The target was 2,4-dihydroxyhept-2-ene-1,7-dioic acid aldolase from Pseudomonadales.

Target sequence: MRPRRKPVQPRARRCASKEASLKASPEHGSEFLTLAANTTVVTENPSRLINRLCKHWGHKFPVRHDEREGEIQLGIGHCRLAVVEAGLEVSVAGESAEQLQQLQQVVADHLKRMASDEILDFSWRP

Starting minibinder sequence: SEEDLEDLRELIEYIIQIIRRYTRRMIRIIVTFFAPAARTLAETGGDSLLLIRLDMELMVDLVQSQMQKMEREIREAIEDYIEDNQ

In silico complex, binder last:
């Protein structure tokens, strides 16, 4: 008996079905691939830094902020800022180590520029 | 075979739609970053130029992320096609 060929199905339907299945699955896989880094930045005016960064990027990205917190959806990941006792807590999260490194660099460089004469020190930790 | 050629044609059309979707997203990113750049320069001066430079680095990172996603989707489509035709 010769091998029976697979049942013929339209490839467009099968590809669309796999695309829909992938959309249903990526949420779980993205959770496994999410990487985070945090730093506490000593600063005399953490609220000013939150306000300046969020206003600067609010024209390009979804942003939510007030005097004590900020959240920015940067496309390659997520950035959160919060006022803490020592100054400013900065948290970044991305899907890969490369994206996480890009987030750390981009967020730190922007904050350094917005700090005017204040010198900021970033020591990223998991 | 004619059936195999039709299956390959359908895959190619699916890949073209992936490319169109990601190309549109990348163009939108580039336009979003360039549209305000001239206004910023007019308002602020030298320190604004450094922020524009940093934002261009972010734009490149965003475009790179879209290209990596596009490559991954195309690779998966080809792998699924090969597996389905074993």
């Amino acid at each position: 008996m010769r091998p029976r060929r697979k049942p013929v199905q339209p490839r467009a339907r099968r590809c669309a079905s796999k695309e829909a299945s992938l959309k249903a699955s990526p949420e779980h896989g993205s959770e496994f691939l999410t990487l985070a880094a945090n730093t506490t930045v000593v600063t005399e005016n953490p609220s000013r830094l939150i306000n300046r960064l969020c206003k600067h990027w609010g024209h390009k990205f979804p942003v939510r902020h007030d005097e004590r917190e900020g959240e920015i959806q940067l496309g390659i990941g997520h950035c959160r800022l919060a006022v803490v006792e020592a100054g400013l807590e900065v948290s970044v999260a991305g899907e890969s180590a490369e994206q996480l490194q890009q987030l750390q660099q981009v967020v730190a460089d922007h904050l350094k520029r917005m700090a005017s004469d204040e010198i900021l020190d970033f020591s990223w930790r998991p | 075979s004619e059936e195999d050629l039709e299956d390959l044609r359908e895959l190619i059309e699916y890949i073209i739609q992936i490319i169109r979707r990601y190309t549109r997203r990348m163009i939108r990113i580039i336009v979003t970053f360039f549209a305000p750049a001239a206004r910023t320069l007019a308002e602020t001066g030298g320190d604004s130029l450094l922020l524009i430079r940093l934002d261009m680095e972010l734009m490149v990172d965003l475009v790179q992320s879209q290209m990596q996603k596009m490559e991954r989707e195309i690779r998966e489509a080809i792998e699924d096609y090969i597996e389905d035709n074993q």

All structures and effects described here are model predictions, untested by experiment.

## Variant 1: position 64

Changing Q to M at position 64, in the binder's second helix, left predicted binding about the same. The glutamine had only grazed target Q102, and methionine found no lasting partner, so little was lost or gained. The starting sequence remained the working design.

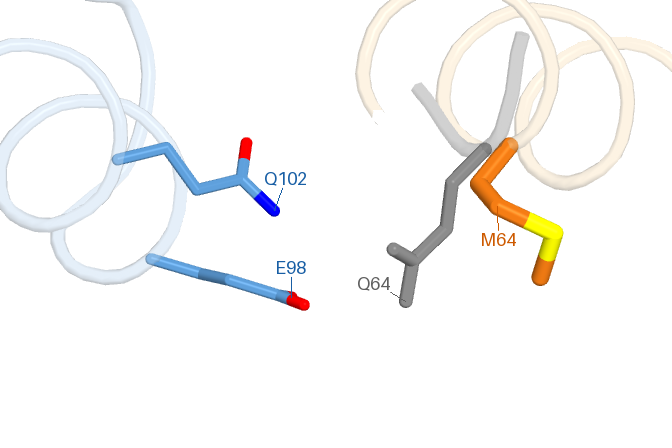
Q to M at position 64 with target E98 and Q102, showing the old side chain in gray, the new in orange and target residues in blue. These views use one predicted model apiece and draw its polar contacts as dashes; the description keeps to bonds found in a majority of the models.

## Variant 2: positions 3 and 36

Two first-helix changes, E to P at position 3 and P to Y at position 36, together had a negative predicted effect. Binder E3 had made no stable contact, while P36 had brushed target K60. The variant could not be placed reliably on the target, leaving the cause unclear.

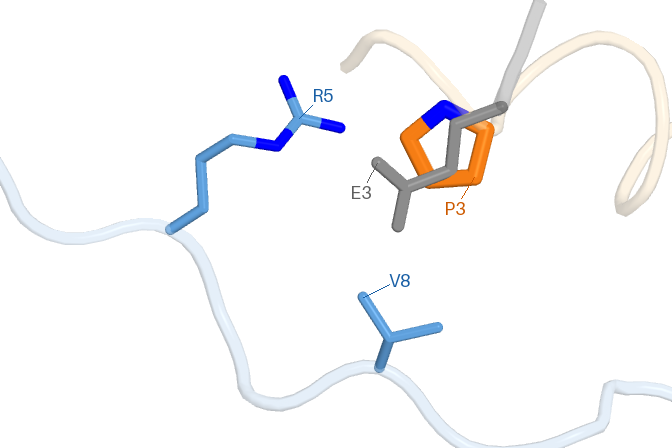
E to P at position 3, overlaid on the earlier pose, with target R5 and V8.

## Variant 3: position 54

The change of L to I at position 54, in the second helix, was predicted to impair binding severely. The leucine had rested against target D109 and H110; with isoleucine, no dependable complex emerged. Both are hydrophobic, but isoleucine branches nearer the backbone, suggesting that shape mattered against this target helix.

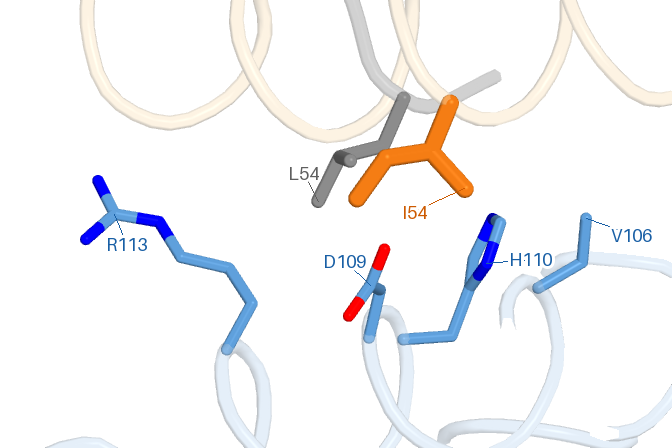
L to I at position 54, with target V106, D109, H110 and R113.

## Variant 4: positions 33 and 55

For F to D at position 33 combined with D to G at position 55, the predicted effect was strongly negative. Binder F33 had lain against target K60 and F61, while binder D55 had formed hydrogen bonds to target H56, W57 and H110 and a salt bridge to K60. The binding mode became uncertain, and either loss could have been responsible.

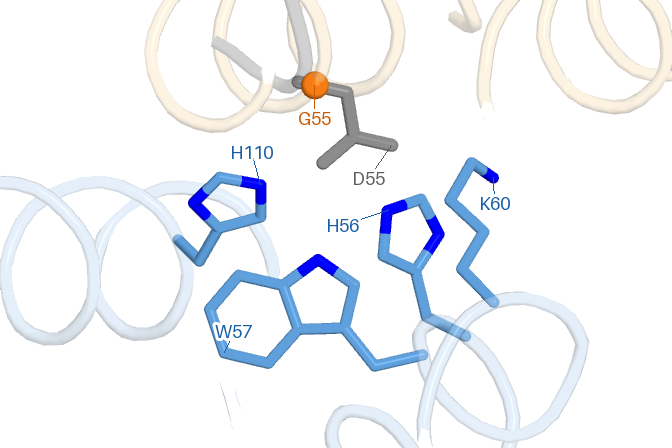
D to G at position 55, overlaid on the earlier pose, with target H56, W57, K60 and H110.

## Variant 5: position 55

On its own, D to K at position 55 was predicted to impair binding greatly, and no reliable arrangement was found. Lysine probably failed to replace the second-helix aspartate because it cannot accept the same hydrogen bonds and would bring a positive charge toward target K60.

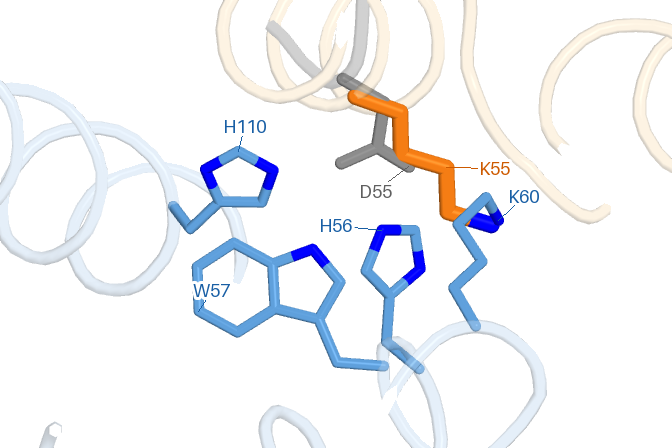
D to K at position 55, overlaid on the earlier pose, with target H56, W57, K60 and H110.

## Variant 6: position 10

Changing E to Y at position 10, in the first helix, had a negative predicted effect. The glutamate had no regular target partner and the variant's placement was uncertain, so the contacts did not explain the result.

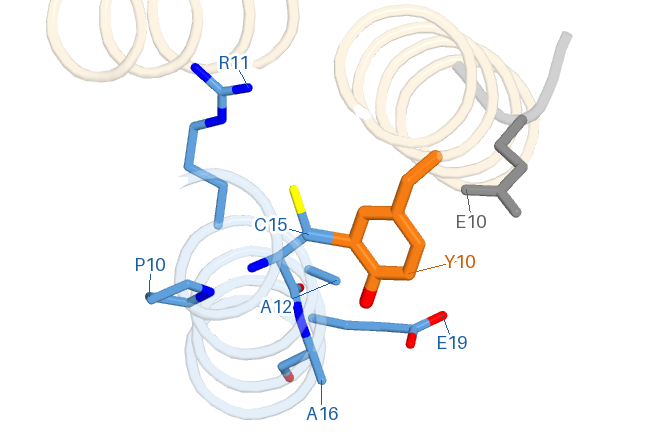
E to Y at position 10, with target residues including R11, C15 and E19.

## Variant 7: position 61

With D to I at position 61, in the second helix, the predicted effect was strongly positive. Aspartate had leaned on target Q102; isoleucine kept that contact and also reached target I76. A nonpolar side chain plausibly suited this partly hydrophobic surface better than a charge. The binder also shifted, and its D47 gained a backbone hydrogen bond with target R113. This variant became the working design.

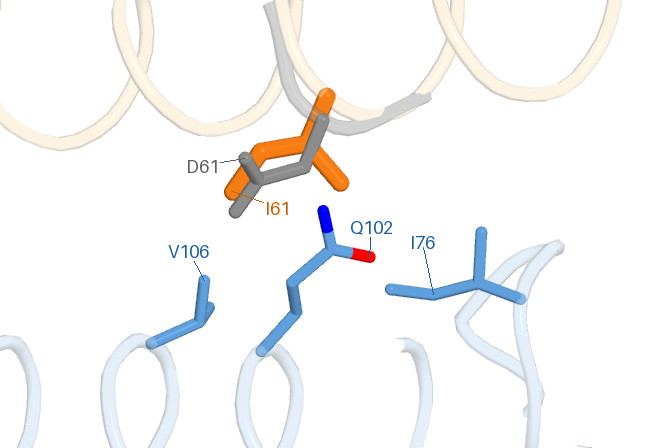
D to I at position 61, with target I76, Q102 and V106.

## Variant 8: position 3

The predicted effect of E to W at position 3 was neutral. Although the binder's placement moved, neither side chain at the start of the first helix engaged the target consistently. The change was not kept.

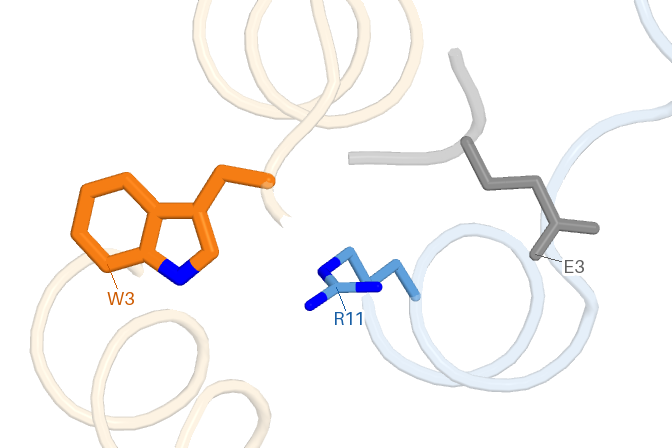
E to W at position 3, with the old binder overlaid on the new pose and target R11 shown.

## Variant 9: position 36

Changing P to D at position 36, in the first helix, was predicted to improve binding. Proline had no persistent contact in the working design, whereas aspartate settled against target K60 and formed a salt bridge with it. This pairing of opposite charges likely explained the gain, and the change was carried forward.

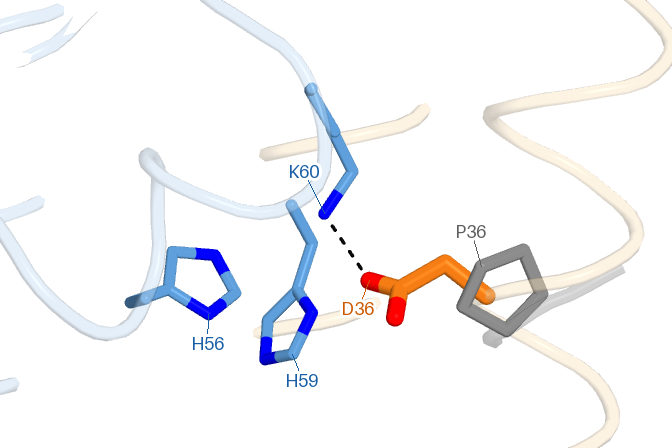
P to D at position 36, with target H56, H59 and K60.

## Variant 10: position 27

After a change of I to T at position 27, predicted binding was essentially unaltered. Neither residue at this first-helix site held a target contact. Binder Y14 newly met target C15 without evident benefit, and the working design stood.

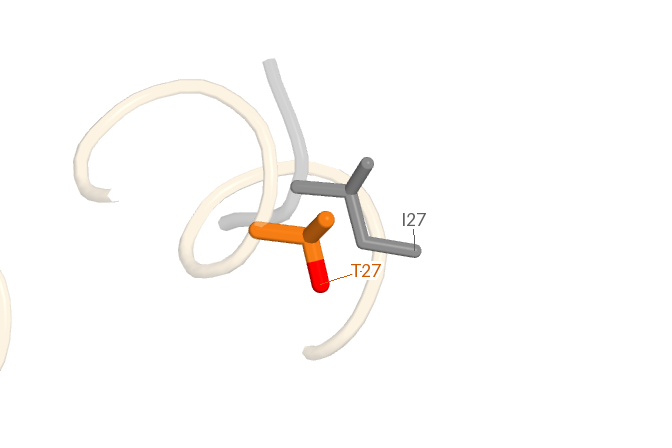
I to T at position 27, with no target residue close enough to draw.

## Variant 11: positions 4 and 39

Pairing D to E at position 4 with R to L at position 39 had a neutral predicted effect. Both first-helix sites lacked stable target contacts before and after. The binder shifted and its D55 regained a hydrogen bond to target W57, absent from the working design, but neither change was adopted.

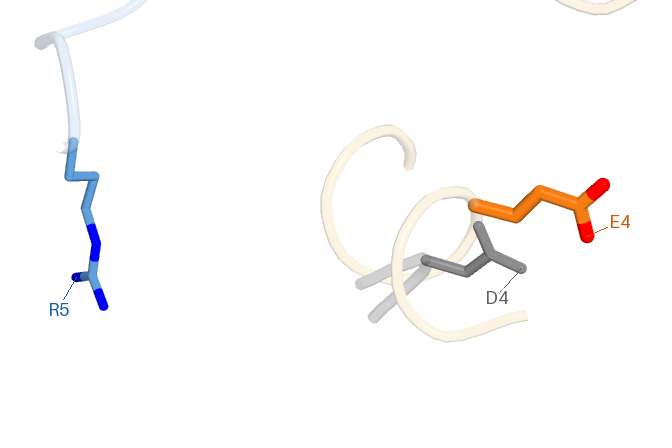
D to E at position 4, with target R5.

## Variant 12: positions 55 and 85

Together, D to T at position 55 and N to Y at position 85 were predicted to impair binding. Binder D55 had hydrogen-bonded to target H56 and H110 and paired with the charge of target K60. In a shifted complex, threonine merely skimmed those histidines. Position 85 made no lasting contact either way, so losing the aspartate was the likelier cause, though it was not isolated here.

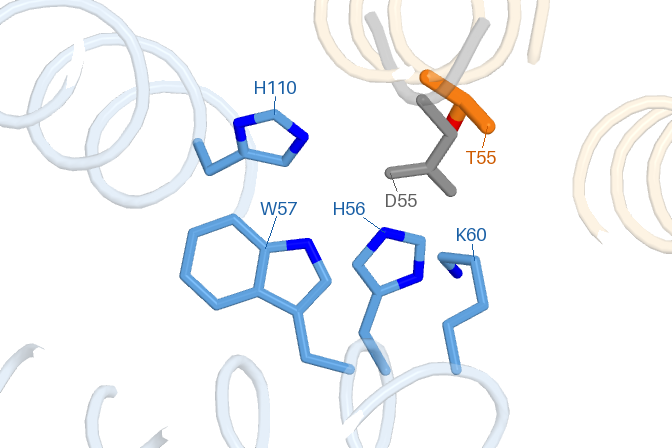
D to T at position 55, with target H56, W57, K60 and H110.

## Variant 13: positions 14 and 55

The predicted effect of Y to V at position 14 plus D to W at position 55 was strongly negative, and the complex was poorly defined. Binder Y14 had no steady partner in the working design. Bulky, uncharged tryptophan probably disrupted the aspartate's network with target H56, K60 and H110, although both changes may have contributed.

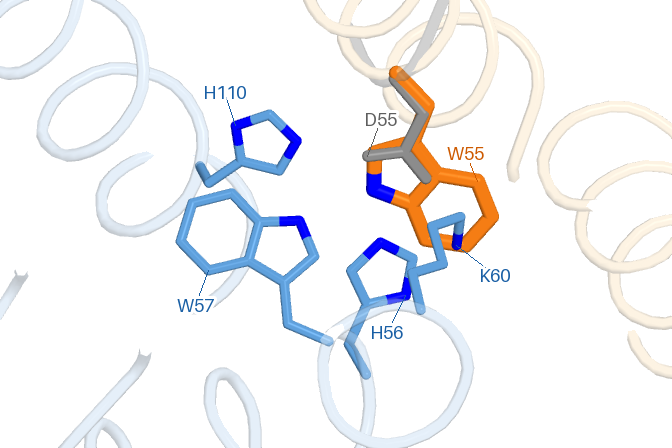
D to W at position 55, overlaid on the earlier pose, with target H56, W57, K60 and H110.

## Variant 14: position 61

A change of I to R at position 61 was predicted to impair binding. Arginine still touched target Q102 and added a hydrogen bond to target Q105, but lost the contact with target I76. Binder D55 also recovered its bond to target W57. Since both aspartate and arginine fared worse than isoleucine, nonpolar packing seemed more valuable here than extra hydrogen bonds.

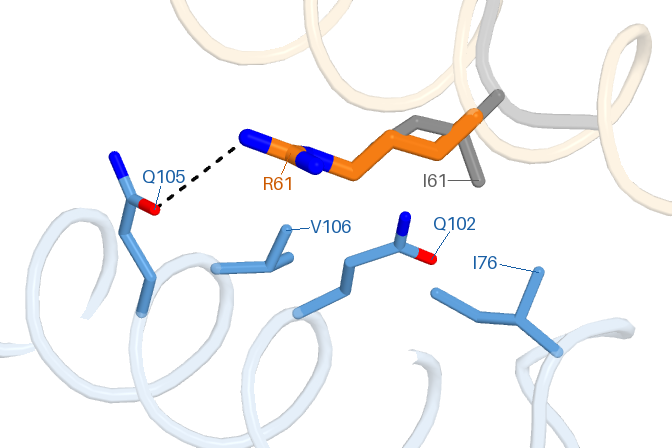
I to R at position 61, with target I76, Q102, Q105 and V106.

## Variant 15: positions 80 and 84

Combining D to I at position 80 with D to E at position 84 made no appreciable difference to predicted binding. At this far end of the second helix, position 80 lost a glancing contact with target R14, and position 84 remained unengaged. The binder moved and its D55 again bonded to target W57, but the working design was retained.

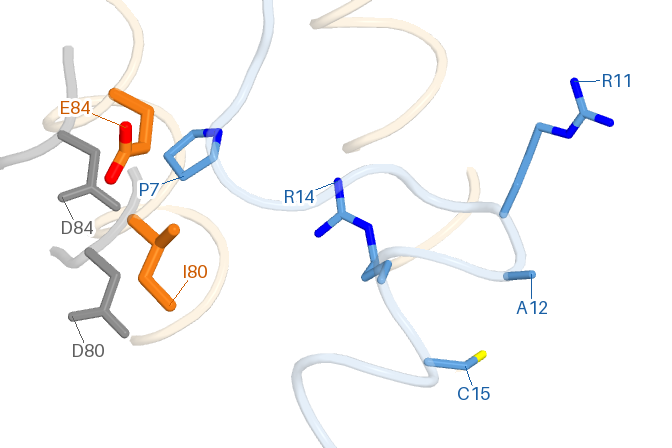
D to I at position 80 and D to E at position 84, with target P7, R11, A12, R14 and C15.

## Variant 16: position 55

Changing D to A at position 55 had a strongly negative predicted effect and left no trustworthy binding geometry. Alanine could supply neither the hydrogen bonds to target H56 and H110 nor the salt bridge to target K60. Because it is small and favors helices, the result pointed to the missing carboxylate rather than crowding or a weakened helix.

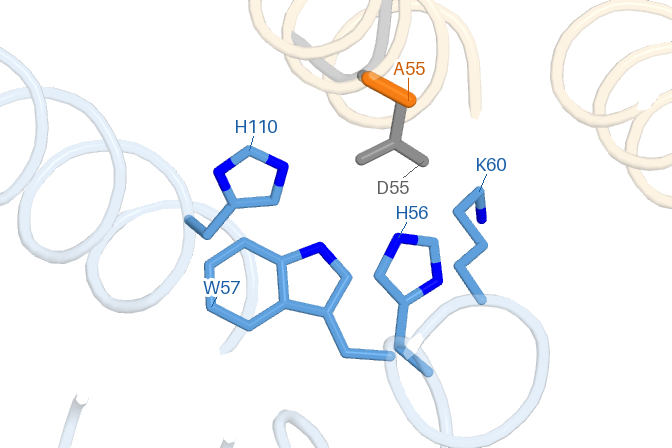
D to A at position 55, overlaid on the earlier pose, with target H56, W57, K60 and H110.

## Variant 17: positions 40 and 58

Jointly, T to M at position 40 and L to F at position 58 were predicted to improve binding. In the first helix, methionine reached target H56, where threonine had lacked a stable contact. In the second, phenylalanine preserved leucine's contacts with target W57, F61 and V106 and extended to L74 and I76, perhaps filling this hydrophobic patch more completely.

The binder shifted, bringing its D36 and R39 against target H59, while its I61 lost touch with target I76. Neither change was examined alone, so neither could be credited separately. Both were kept.

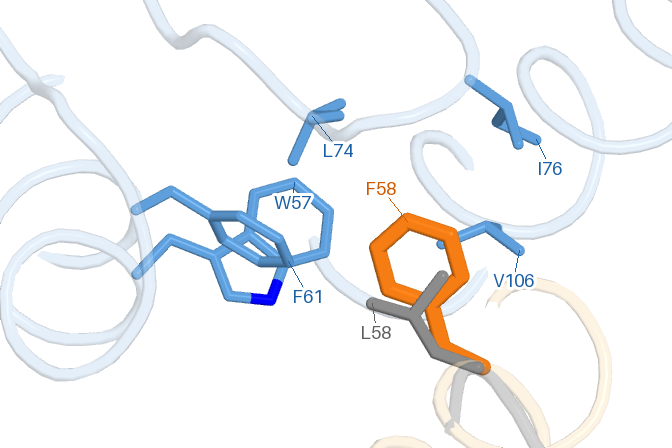
L to F at position 58, with target W57, F61, L74, I76 and V106.

## The final design

The best design carried P to D at position 36, T to M at position 40, L to F at position 58 and D to I at position 61. Its interface was modelled with confidence, and its predicted binding was far better than that of the start.

Final sequence: SEEDLEDLRELIEYIIQIIRRYTRRMIRIIVTFFADAARMLAETGGDSLLLIRLDMEFMVILVQSQMQKMEREIREAIEDYIEDNQ

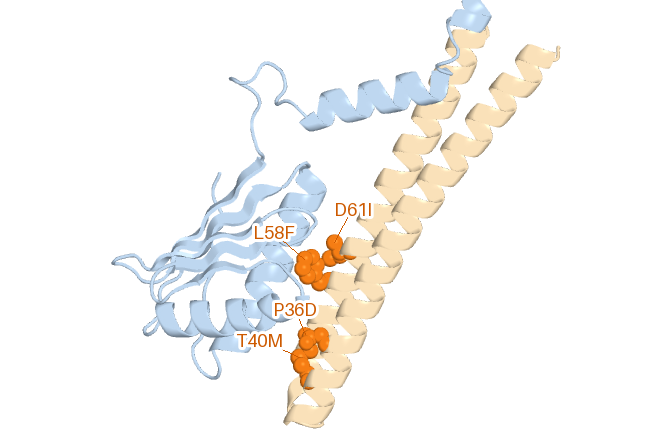
The whole final complex, with the target in pale blue, the binder in pale orange and side chains that differ from the start as orange spheres.

The predictions favored a binder with aspartate at position 55, bonded to target H56, H110 and K60, and another at position 36, also paired with K60. Alongside these charges, they favored hydrophobic side chains on the second helix. Binder F58 and L62 covered the patch around target F61 and I76, binder I61 met target Q102, and binder L50, L51 and L54 lined the target helix bearing D109, H110, R113 and M114. Binder T32, F33, R39 and M40 added packing from the first helix, while binder D47 and S65 supplied hydrogen bonds to target R113 and Q99, respectively.

The predictions argued against replacing the aspartate at position 55, placing a charge at position 61, or treating isoleucine as equivalent to leucine at position 54. Changes confined to positions with little target contact before or after were at best neutral.